# Minibinder design against a DUF6931 family protein

A phenylalanine on a loop between helices marks this site on the target, a DUF6931 family protein from Enterobacterales. Around it lies a largely helical surface, with nonpolar patches bordered by glutamates and glutamines. The binder was a helical minibinder of 68 residues. All structures and outcomes here are computational predictions, and no effect on binding has been measured in an experiment.

Target sequence, possibly one domain of the protein: MKKNTITPLKEIISCVEENLINGKWQVAIEIWAMSIEPLYFIRWLAKAIAPSVSTEFSELLNDIMIWRDHDDELRREIYTKSEELGFTTQAGALGLALFMSGGSMSLPEYDPINAPEEAIKQILHAILINQLVITSDTPAEAVKMLFQKWCCSH

Starting binder: MTEEQQFKLQEFLKEVFEFLYEEFGMSLSRLRSLARLMSGAYAFLVGEDPEEVLDAVWEELEERDEEE

Here is the predicted structure of the unmutated complex.
């Protein structure tokens, strides 16, 4: 009998919604960010933050949205742009997360350095929290709004 | 948030920074930039002053570096 190592999406949604209903928005956003496959979540985040940032980030966010598995050249270009724009920015941190998630962090001629999945998710958690601040004055409402947008994109 | 949840989040932040610094070799300048973003998020999550959280996180990172 094959075992599932991934929490079903339906179960994740129910858990997030239950916590939101109970007013536990901090728990809800943590479950959401820590439960979703990083590459899938990164693509959604790129779309979600694009309206909120200046046009200087547009090229980087577009690259993130169109990146495909095994496109190592684009992945490393994304890292370079992210470094230049800065990891203090949401777009820059998102590009770092993509770089970490899509392959080894070392140059191709060196032994692989593979980021722990939890490290990637923690960066994404931080990006999502920062998006809350510009979504609504009330954190609980901001989480509800962003989560609903995410659910509708399926 | 409980004190336990806050402690766990702080420890996760330190683990992310330690990986990027020690394993990947990220420069301290770039790591500080990321630390500012993540500390801001943590401060918002727990209702604290972003600059105080950043200072605390950065000071602990420097202490770990010196212990080597």
């Amino acid at each position: 009998m094959k075992k599932n190592t991934i929490t079903p999406l339906k179960e994740i949604i129910s858990c997030v919604e239950e916590n939101l209903i109970n007013g536990k928005w901090q728990v809800a956003i943590e479950i959401w960010a820590m439960s979703i496959e990083p590459l899938y979540f990164i693509r959604w985040l790129a779309k979600a933050i694009a309206p909120s940032v200046s046009t200087e980030f547009s090229e980087l966010l577009n690259d993130i949205m169109i990146w495909r598995d095994h496109d190592d050249e684009l992945r490393r270009e994304i890292y370079t742009k992210s470094e230049e724009l800065g990891f203090t920015t949401q777009a820059g941190a998102l590009g770092l997360a993509l770089f970490m998630s899509g392959g080894s962090m070392s140059l191709p001629e060196y032994d692989p350095i593979n980021a722990p999945e939890e490290a990637i998710k923690q960066i994404l958690h931080a990006i999502l929290i920062n998006q809350l601040v510009i979504t609504s004055d009330t954190p609980a409402e901001a989480v509800k709004m962003l989560f609903q947008k995410w659910c509708c994109s399926h | 948030m409980t004190e336990e949840q806050q402690f766990k989040l702080q420890e996760f932040l330190k683990e992310v920074f330690e990986f990027l610094y020690e394993e990947f070799g990220m420069s301290l300048s770039r790591l500080r930039s990321l630390a500012r973003l993540m500390s801001g998020a943590y401060a918002f999550l727990v209702g604290e002053d972003p600059e105080e959280v950043l200072d605390a996180v950065w000071e602990e990172l420097e202490e770990r570096d010196e212990e080597e």

In the starting model, the binder's first helix laid F12, V16, F19, L20 and F24 along a stretch of the target running from Q122 past M100 to Y79. Binder M26, in the following loop, and R30, S33 and L34, in the second helix, gathered around the target's loop phenylalanine, F87. The second helix continued to F44 and L45, beside target W25 and I129.

In each round, a script made several changes to the binder, and the variant was compared with the baseline, the best design up to that point.

## Round 1: L20->R + S33->Q + R36->N

The variant ranked far worse and was not kept. Binder L20 had rested on target M100, while S33 lay against target F87 and hydrogen-bonded to the backbone of T88, a residue that binder R36 also touched. The variant could not be placed reliably, so its contacts are unknown. A charged arginine facing methionine is a plausible cause, though any of the changes could have contributed.

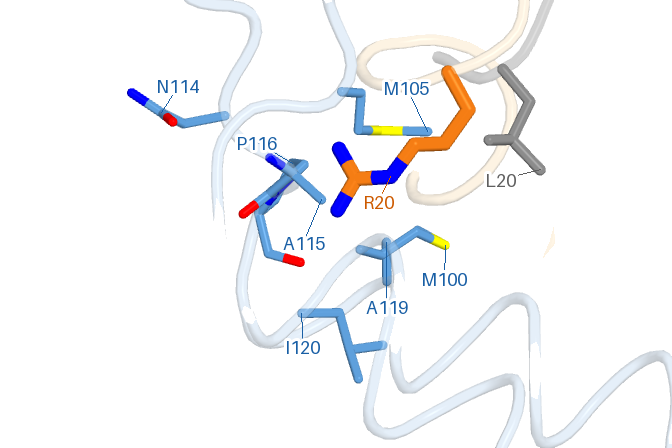
L20->R overlaid on the baseline pose near target M100, M105 and A119, with the old side chain gray, the new one orange and target residues blue. Dashes in these pictures mark polar contacts in a single prediction; the text follows the consensus of the predictions, so the two can differ.

## Round 2: L9->I + F19->E + F44->Y

This combination came out behind in the prediction. Binder F19 had spread across target M105 and the loop from I113 to P116, whereas glutamate reached only P116. Binder L34 also lost touch with target F87. Y44 kept the phenylalanine's partners, target W25, I129, L132, V133 and P139, and position 9 made no lasting contact either way. Trading a ring for a charge at 19 was the likeliest cost.

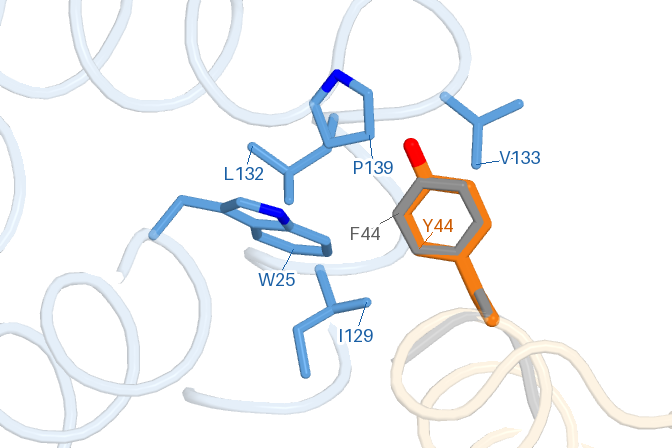
F44->Y among target W25, I129, L132, V133 and P139.

## Round 3: F12->Y + S33->N + L34->R

The result was a large predicted loss, with no dependable model of the complex. In the baseline, binder F12 touched target Q122, S33 bonded to the target backbone, and L34 nestled against target F87 and L96. Those nonpolar side chains offer nothing to balance an arginine's charge, which makes L34->R a reasonable suspect.

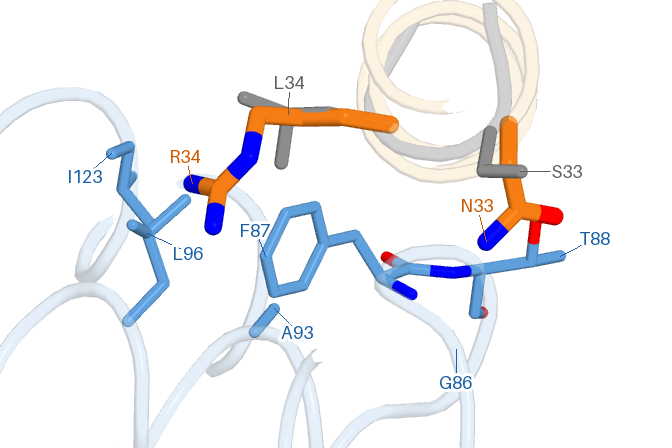
L34->R and S33->N superimposed on the baseline pose beside target F87, T88 and L96.

## Round 4: F19->Y + R30->H + L45->V

The variant underperformed badly in silico. Binder Y19 gained hydrogen bonds to the backbone of target N114 and A115 but no longer lay against I113. H30 replaced the arginine's salt bridge to target E83 with a hydrogen bond and stayed on F87. V45 kept the leucine's contacts with target W25, Q26 and I129. These modest shifts do not explain so large a drop.

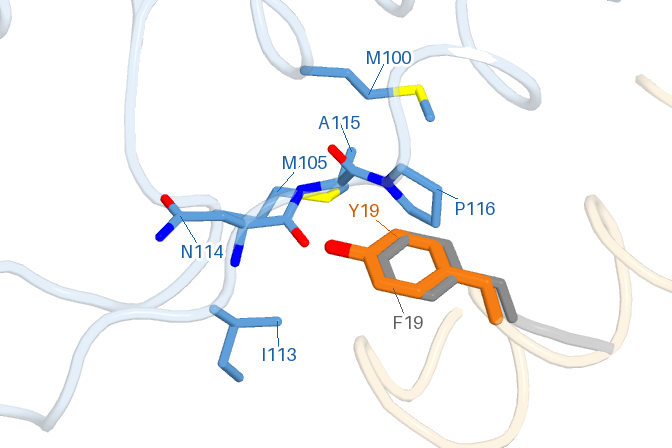
F19->Y beside target M105 and the loop from I113 to P116.

## Round 5: F19->L + L37->I + F44->R

This design was predicted to bind much more weakly, and its position on the target was uncertain. It gave up the binder's rings at both ends of the interface, F19 by target P116 and F44 by target W25. Arginine seems poorly suited to the greasy patch around W25. Isoleucine, which branches close to the backbone, may also have fitted less well where binder L37 met target T88, T89 and A93.

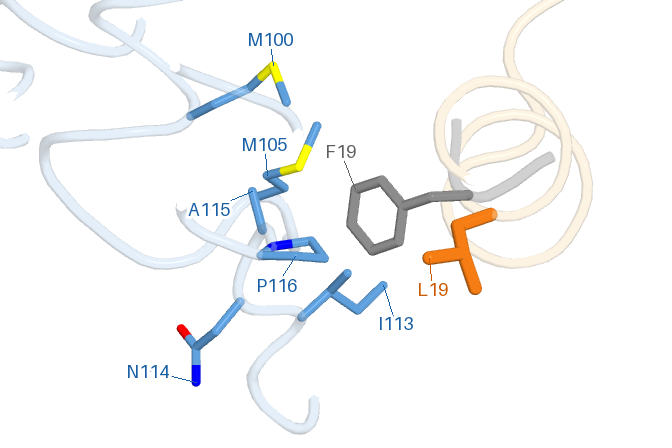
F19->L mapped onto the baseline pose near target M105, I113 and P116.

## Round 6: F19->H + R30->A + S33->G

The prediction was essentially unchanged, and the baseline stayed. Binder H19 touched only target P116, A30 kept F87 but lost the E83 salt bridge, and G33 merely grazed F87 and T88. Binder L34 and R36 also lost contact with target F87 and T88, respectively. The contacts do not explain the even result, but it suggests that neither the salt bridge nor the full reach of F19 was indispensable.

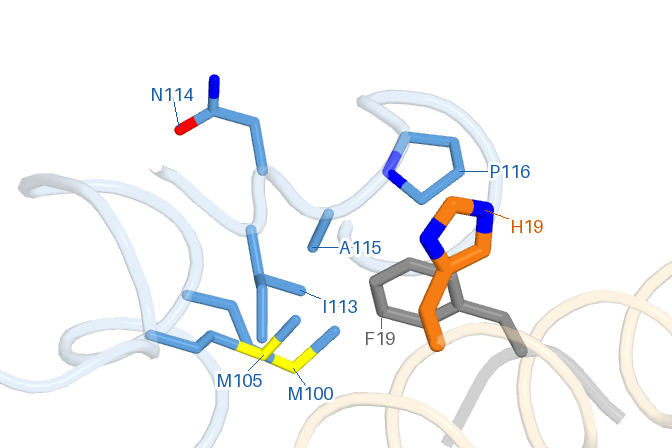
F19->H near target M105, I113 and P116.

## Round 7: F19->Y + F24->V + L34->F

These changes left the design far behind in the prediction, without a trustworthy placement. Binder F24 had covered target Y79, F99 and M105, a span that valine probably could not reach. Meanwhile, a ring at binder position 34 may have crowded target F87 and L96, and tyrosine added a hydroxyl beside the target's P116 loop. Staying largely hydrophobic was not enough.

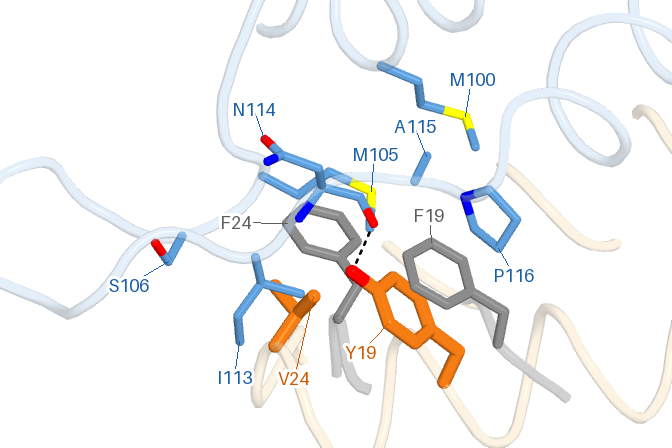
F19->Y and F24->V near target M100, M105 and P116.

## Round 8: F12->M + F24->L + L37->A

The variant ranked much worse, and no convincing complex emerged. Binder F12 and F24 lost the rings that had faced target Q122 and Y79, respectively. Alanine at 37 removed most of the side chain that had lain against target T88, T89 and A93. The combined loss of nonpolar surface may have left too little to seat the helices.

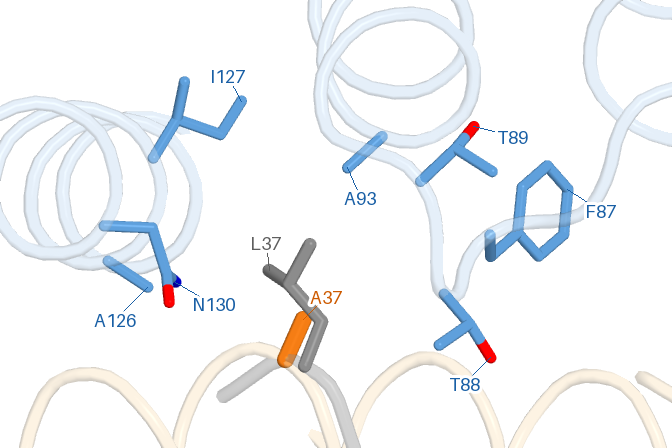
L37->A laid over the baseline pose beside target T88, T89 and A93.

## Round 9: F12->H + S33->F + L37->Q

A steep predicted loss followed, and the binding arrangement was unresolved. Phenylalanine demanded far more room where the binder's small S33 had approached target F87 and T88. A turn further along, glutamine put an amide in place of the leucine facing target A93. Crowding and buried polarity are both possible causes, as is the more polar ring at binder position 12.

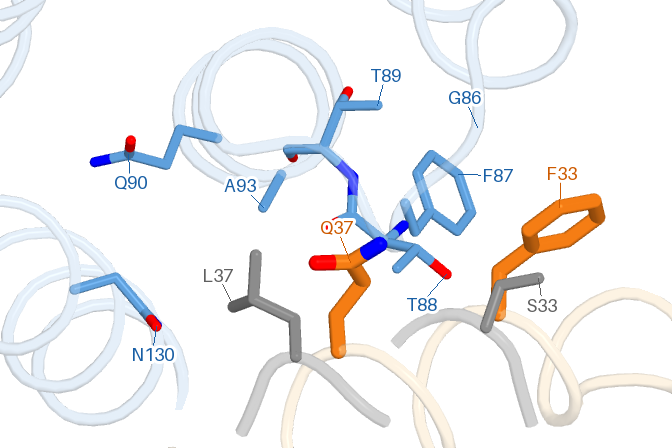
L37->Q and S33->F overlaid on the baseline pose near target F87, T88 and A93.

## Round 10: L20->K + L34->V + M38->A

Predicted binding was far weaker, with no reliable view of the new interface. Binder L20 had met target M100, L34 had met F87 and L96, and M38 had reached Q122, I123 and A126. Adding a charge while shortening the other side chains probably disrupted this nonpolar middle of the interface.

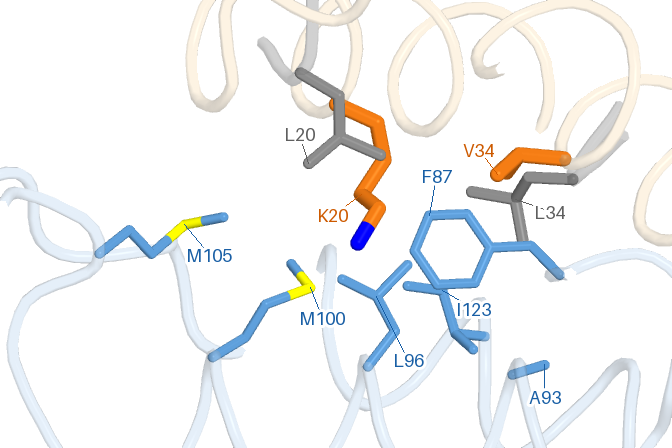
L20->K and L34->V superimposed on the baseline pose near target F87, L96 and M100.

## Round 11: F12->L + M26->S + F44->Y

This set underperformed by a wide margin in silico and could not be positioned with confidence. Binder M26 had reached from its loop to target F87 and L96, and serine is short and polar by comparison. Y44 had preserved its contacts in round 2, so suspicion falls more on M26->S or on the loss of the binder's F12 ring beside target Q122.

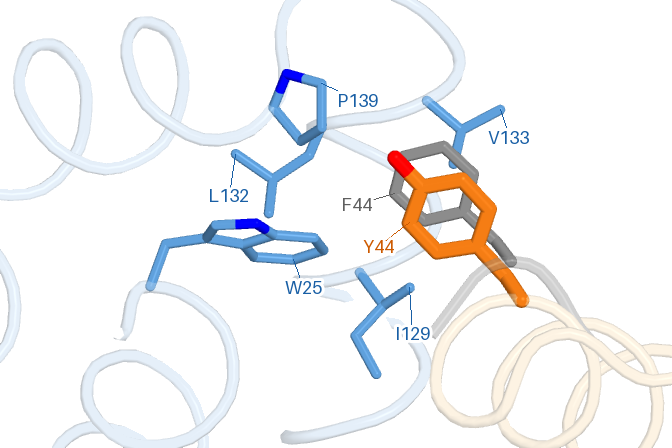
F44->Y near target W25, I129 and V133.

## Round 12: V16->L + F19->Y + L37->Q

The design came out well behind in the prediction, with an uncertain fit to the target. Binder V16 had sat against target A119 and Q122, where leucine may have been too long. Y19 and Q37 brought polar groups to the target's P116 loop and A93, respectively. Both had appeared in earlier large losses, though always alongside other changes.

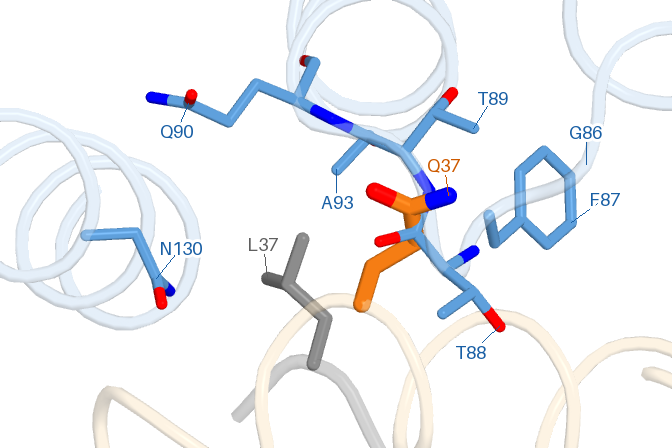
L37->Q mapped onto the baseline pose beside target T88, T89 and A93.

## Round 13: M1->E + F19->Q + L45->Q

The variant ranked far below the baseline and yielded no credible complex. Binder M1 had made no lasting target contact. The glutamines replaced binder F19, on target M105 and its neighboring loop, and L45, on target W25, Q26 and I129. Thinning the nonpolar contact at both ends at once may have been the problem.

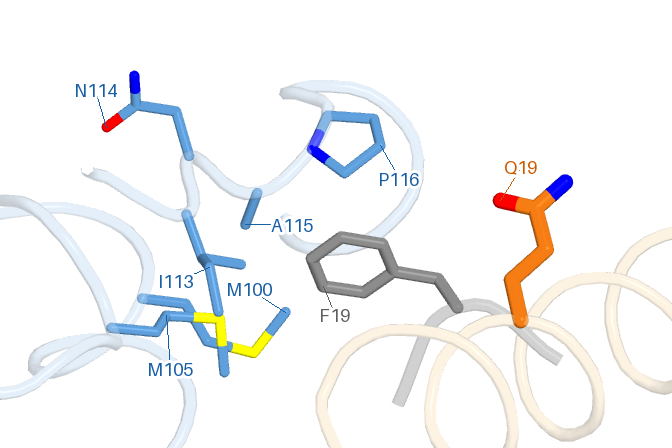
F19->Q laid over the baseline pose near target M105, I113 and P116.

## Round 14: L13->A + R30->N + Y42->F

The variant ranked better and became the baseline, carrying all its changes forward. Binder N30 hydrogen-bonded to target E83 in place of the arginine's salt bridge and still lay against F87. A short amide may satisfy the glutamate with less flexibility to give up on binding. Binder positions 13 and 42 had no lasting target contact before or after, but could have altered the binder's own packing, so the credit cannot be assigned.

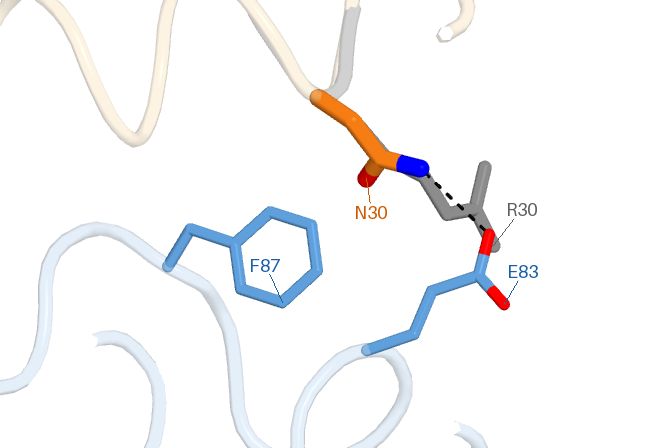
R30->N beside target E83 and F87.

## Round 15: K8->L + L20->F + L34->K

Against the new baseline, this was a large predicted loss, with no well-defined complex. Binder K8 had formed a salt bridge with target E30, which leucine cannot make. Phenylalanine added bulk opposite target M100, and lysine brought a charge to target F87 and L96. Like round 3, this suggests that binder position 34 is a poor place for a basic residue.

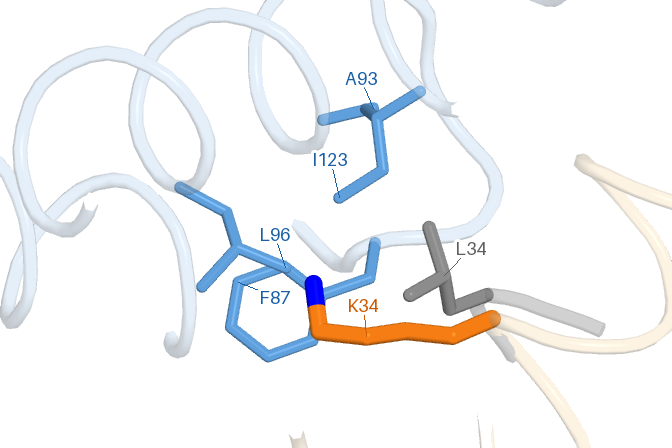
L34->K overlaid on the baseline pose near target F87, A93, L96 and I123.

## Round 16: F44->Y + L45->K + E59->K

This design was predicted to bind more tightly and replaced the baseline. Binder K45 gave up the leucine's contact with target W25 but stayed against Q26 and I129, adding a salt bridge to target E30 and a hydrogen bond to H125. Lysine seems to suit this rim, its carbon chain covering nonpolar surface while its tip reaches polar partners.

Binder Y44 kept the ring's contacts and picked up target L132, while K59, in the third helix, made no lasting target contact. Elsewhere, binder K8 lost its bridge to target E30, binder F12 gained target H125 and A126, and binder E11 formed a backbone hydrogen bond with target Q122. K45 may have contributed to the gain, but none of the changes was tested alone.

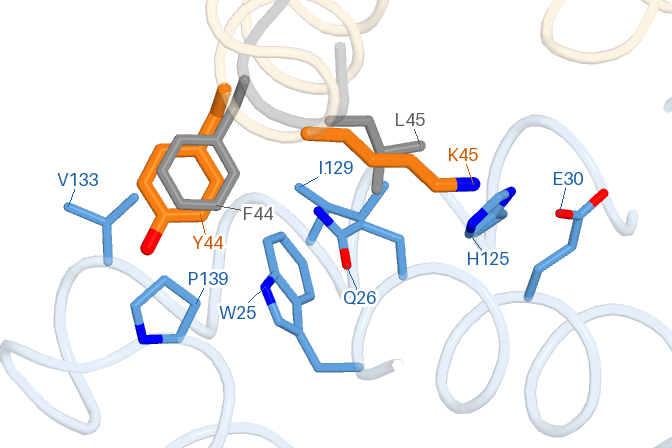
F44->Y and L45->K near target W25, Q26, E30, H125 and I129.

## Round 17: Q10->S + E11->F + V16->D

The variant underperformed heavily in silico. Binder V16 had fitted against target A119, Q122 and I123, with a backbone hydrogen bond to Q122, whereas aspartate only touched Q122. F11 lost the glutamate's bond to that residue, and S10 lost a faint contact with it. Binder F12 also came away from target H125, A126 and I129. A charge in the valine's nonpolar seat may have loosened this part of the helix.

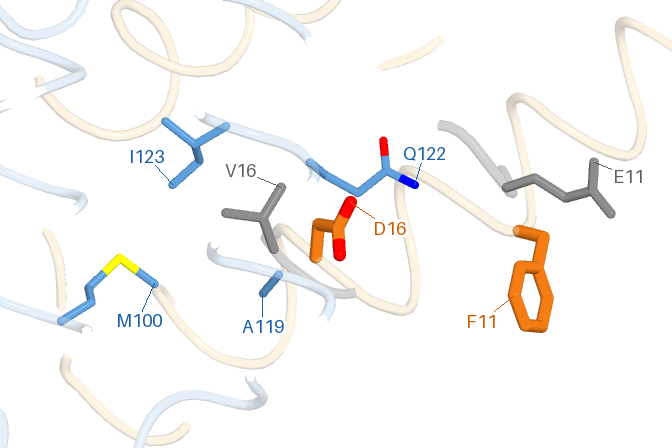
V16->D and E11->F near target A119, Q122 and I123.

## Round 18: F12->A + G40->A + A56->E

The outcome was a predicted loss, and the baseline stood. Binder F12 had covered target H125, A126 and I129, but alanine only brushed Q122, and binder E11 and E15 lost their backbone hydrogen bonds with that glutamine. Binder position 40 still grazed target N130, and 56 made no lasting contact. New contacts from binder R36 to target T88 and binder L37 to target N130 apparently did not make up for the missing ring.

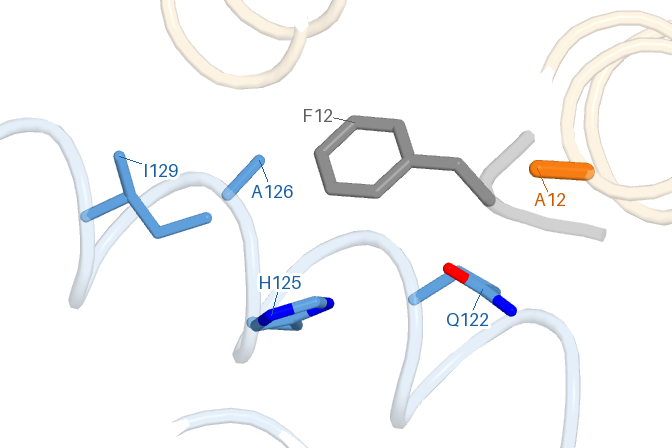
F12->A beside target Q122, H125, A126 and I129.

## The best design and what the predictions favor

The best design came from round 16 and carried L13->A + R30->N + Y42->F + F44->Y + L45->K + E59->K. It ranked far better than the start, and its interface was modeled with confidence.

Final binder: MTEEQQFKLQEFAKEVFEFLYEEFGMSLSNLRSLARLMSGAFAYKVGEDPEEVLDAVWKELEERDEEE

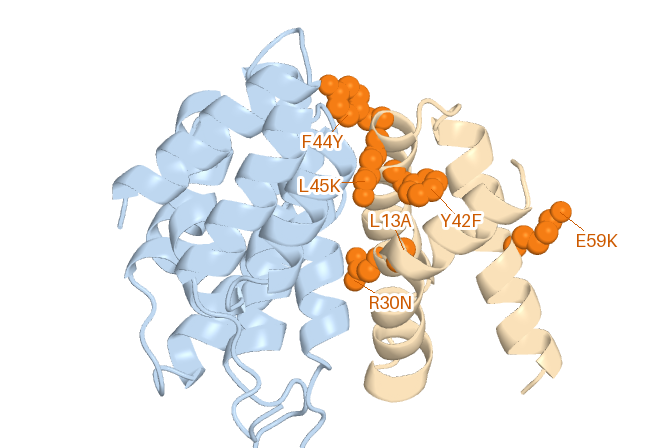
The whole final complex, with the target pale blue, the binder pale orange and side chains that differ from the start as orange spheres.

Because changes always came in groups, preferences at single positions are inferences. The predictions favor a nonpolar center: binder L20 on target M100, M26 and L34 on target F87 and L96, L37 on target A93, and V16 and M38 beside target Q122. Around it, they favor aromatic rings, with binder F12 on target H125 and I129, F24 on target Y79 and M105, and Y44 on the patch around target W25. Binder F19 covered the target's P116 loop, although histidine there was tolerated in one combination.

At the rim, the predictions favor polar side chains with a partner in reach, as with binder N30 at target E83 and binder K45 at target E30 and H125. They argue against charges at binder positions 16, 19, 20, 34 and 44, a bulky residue at 33, and shrinking or reshaping the side chains that fill the nonpolar center.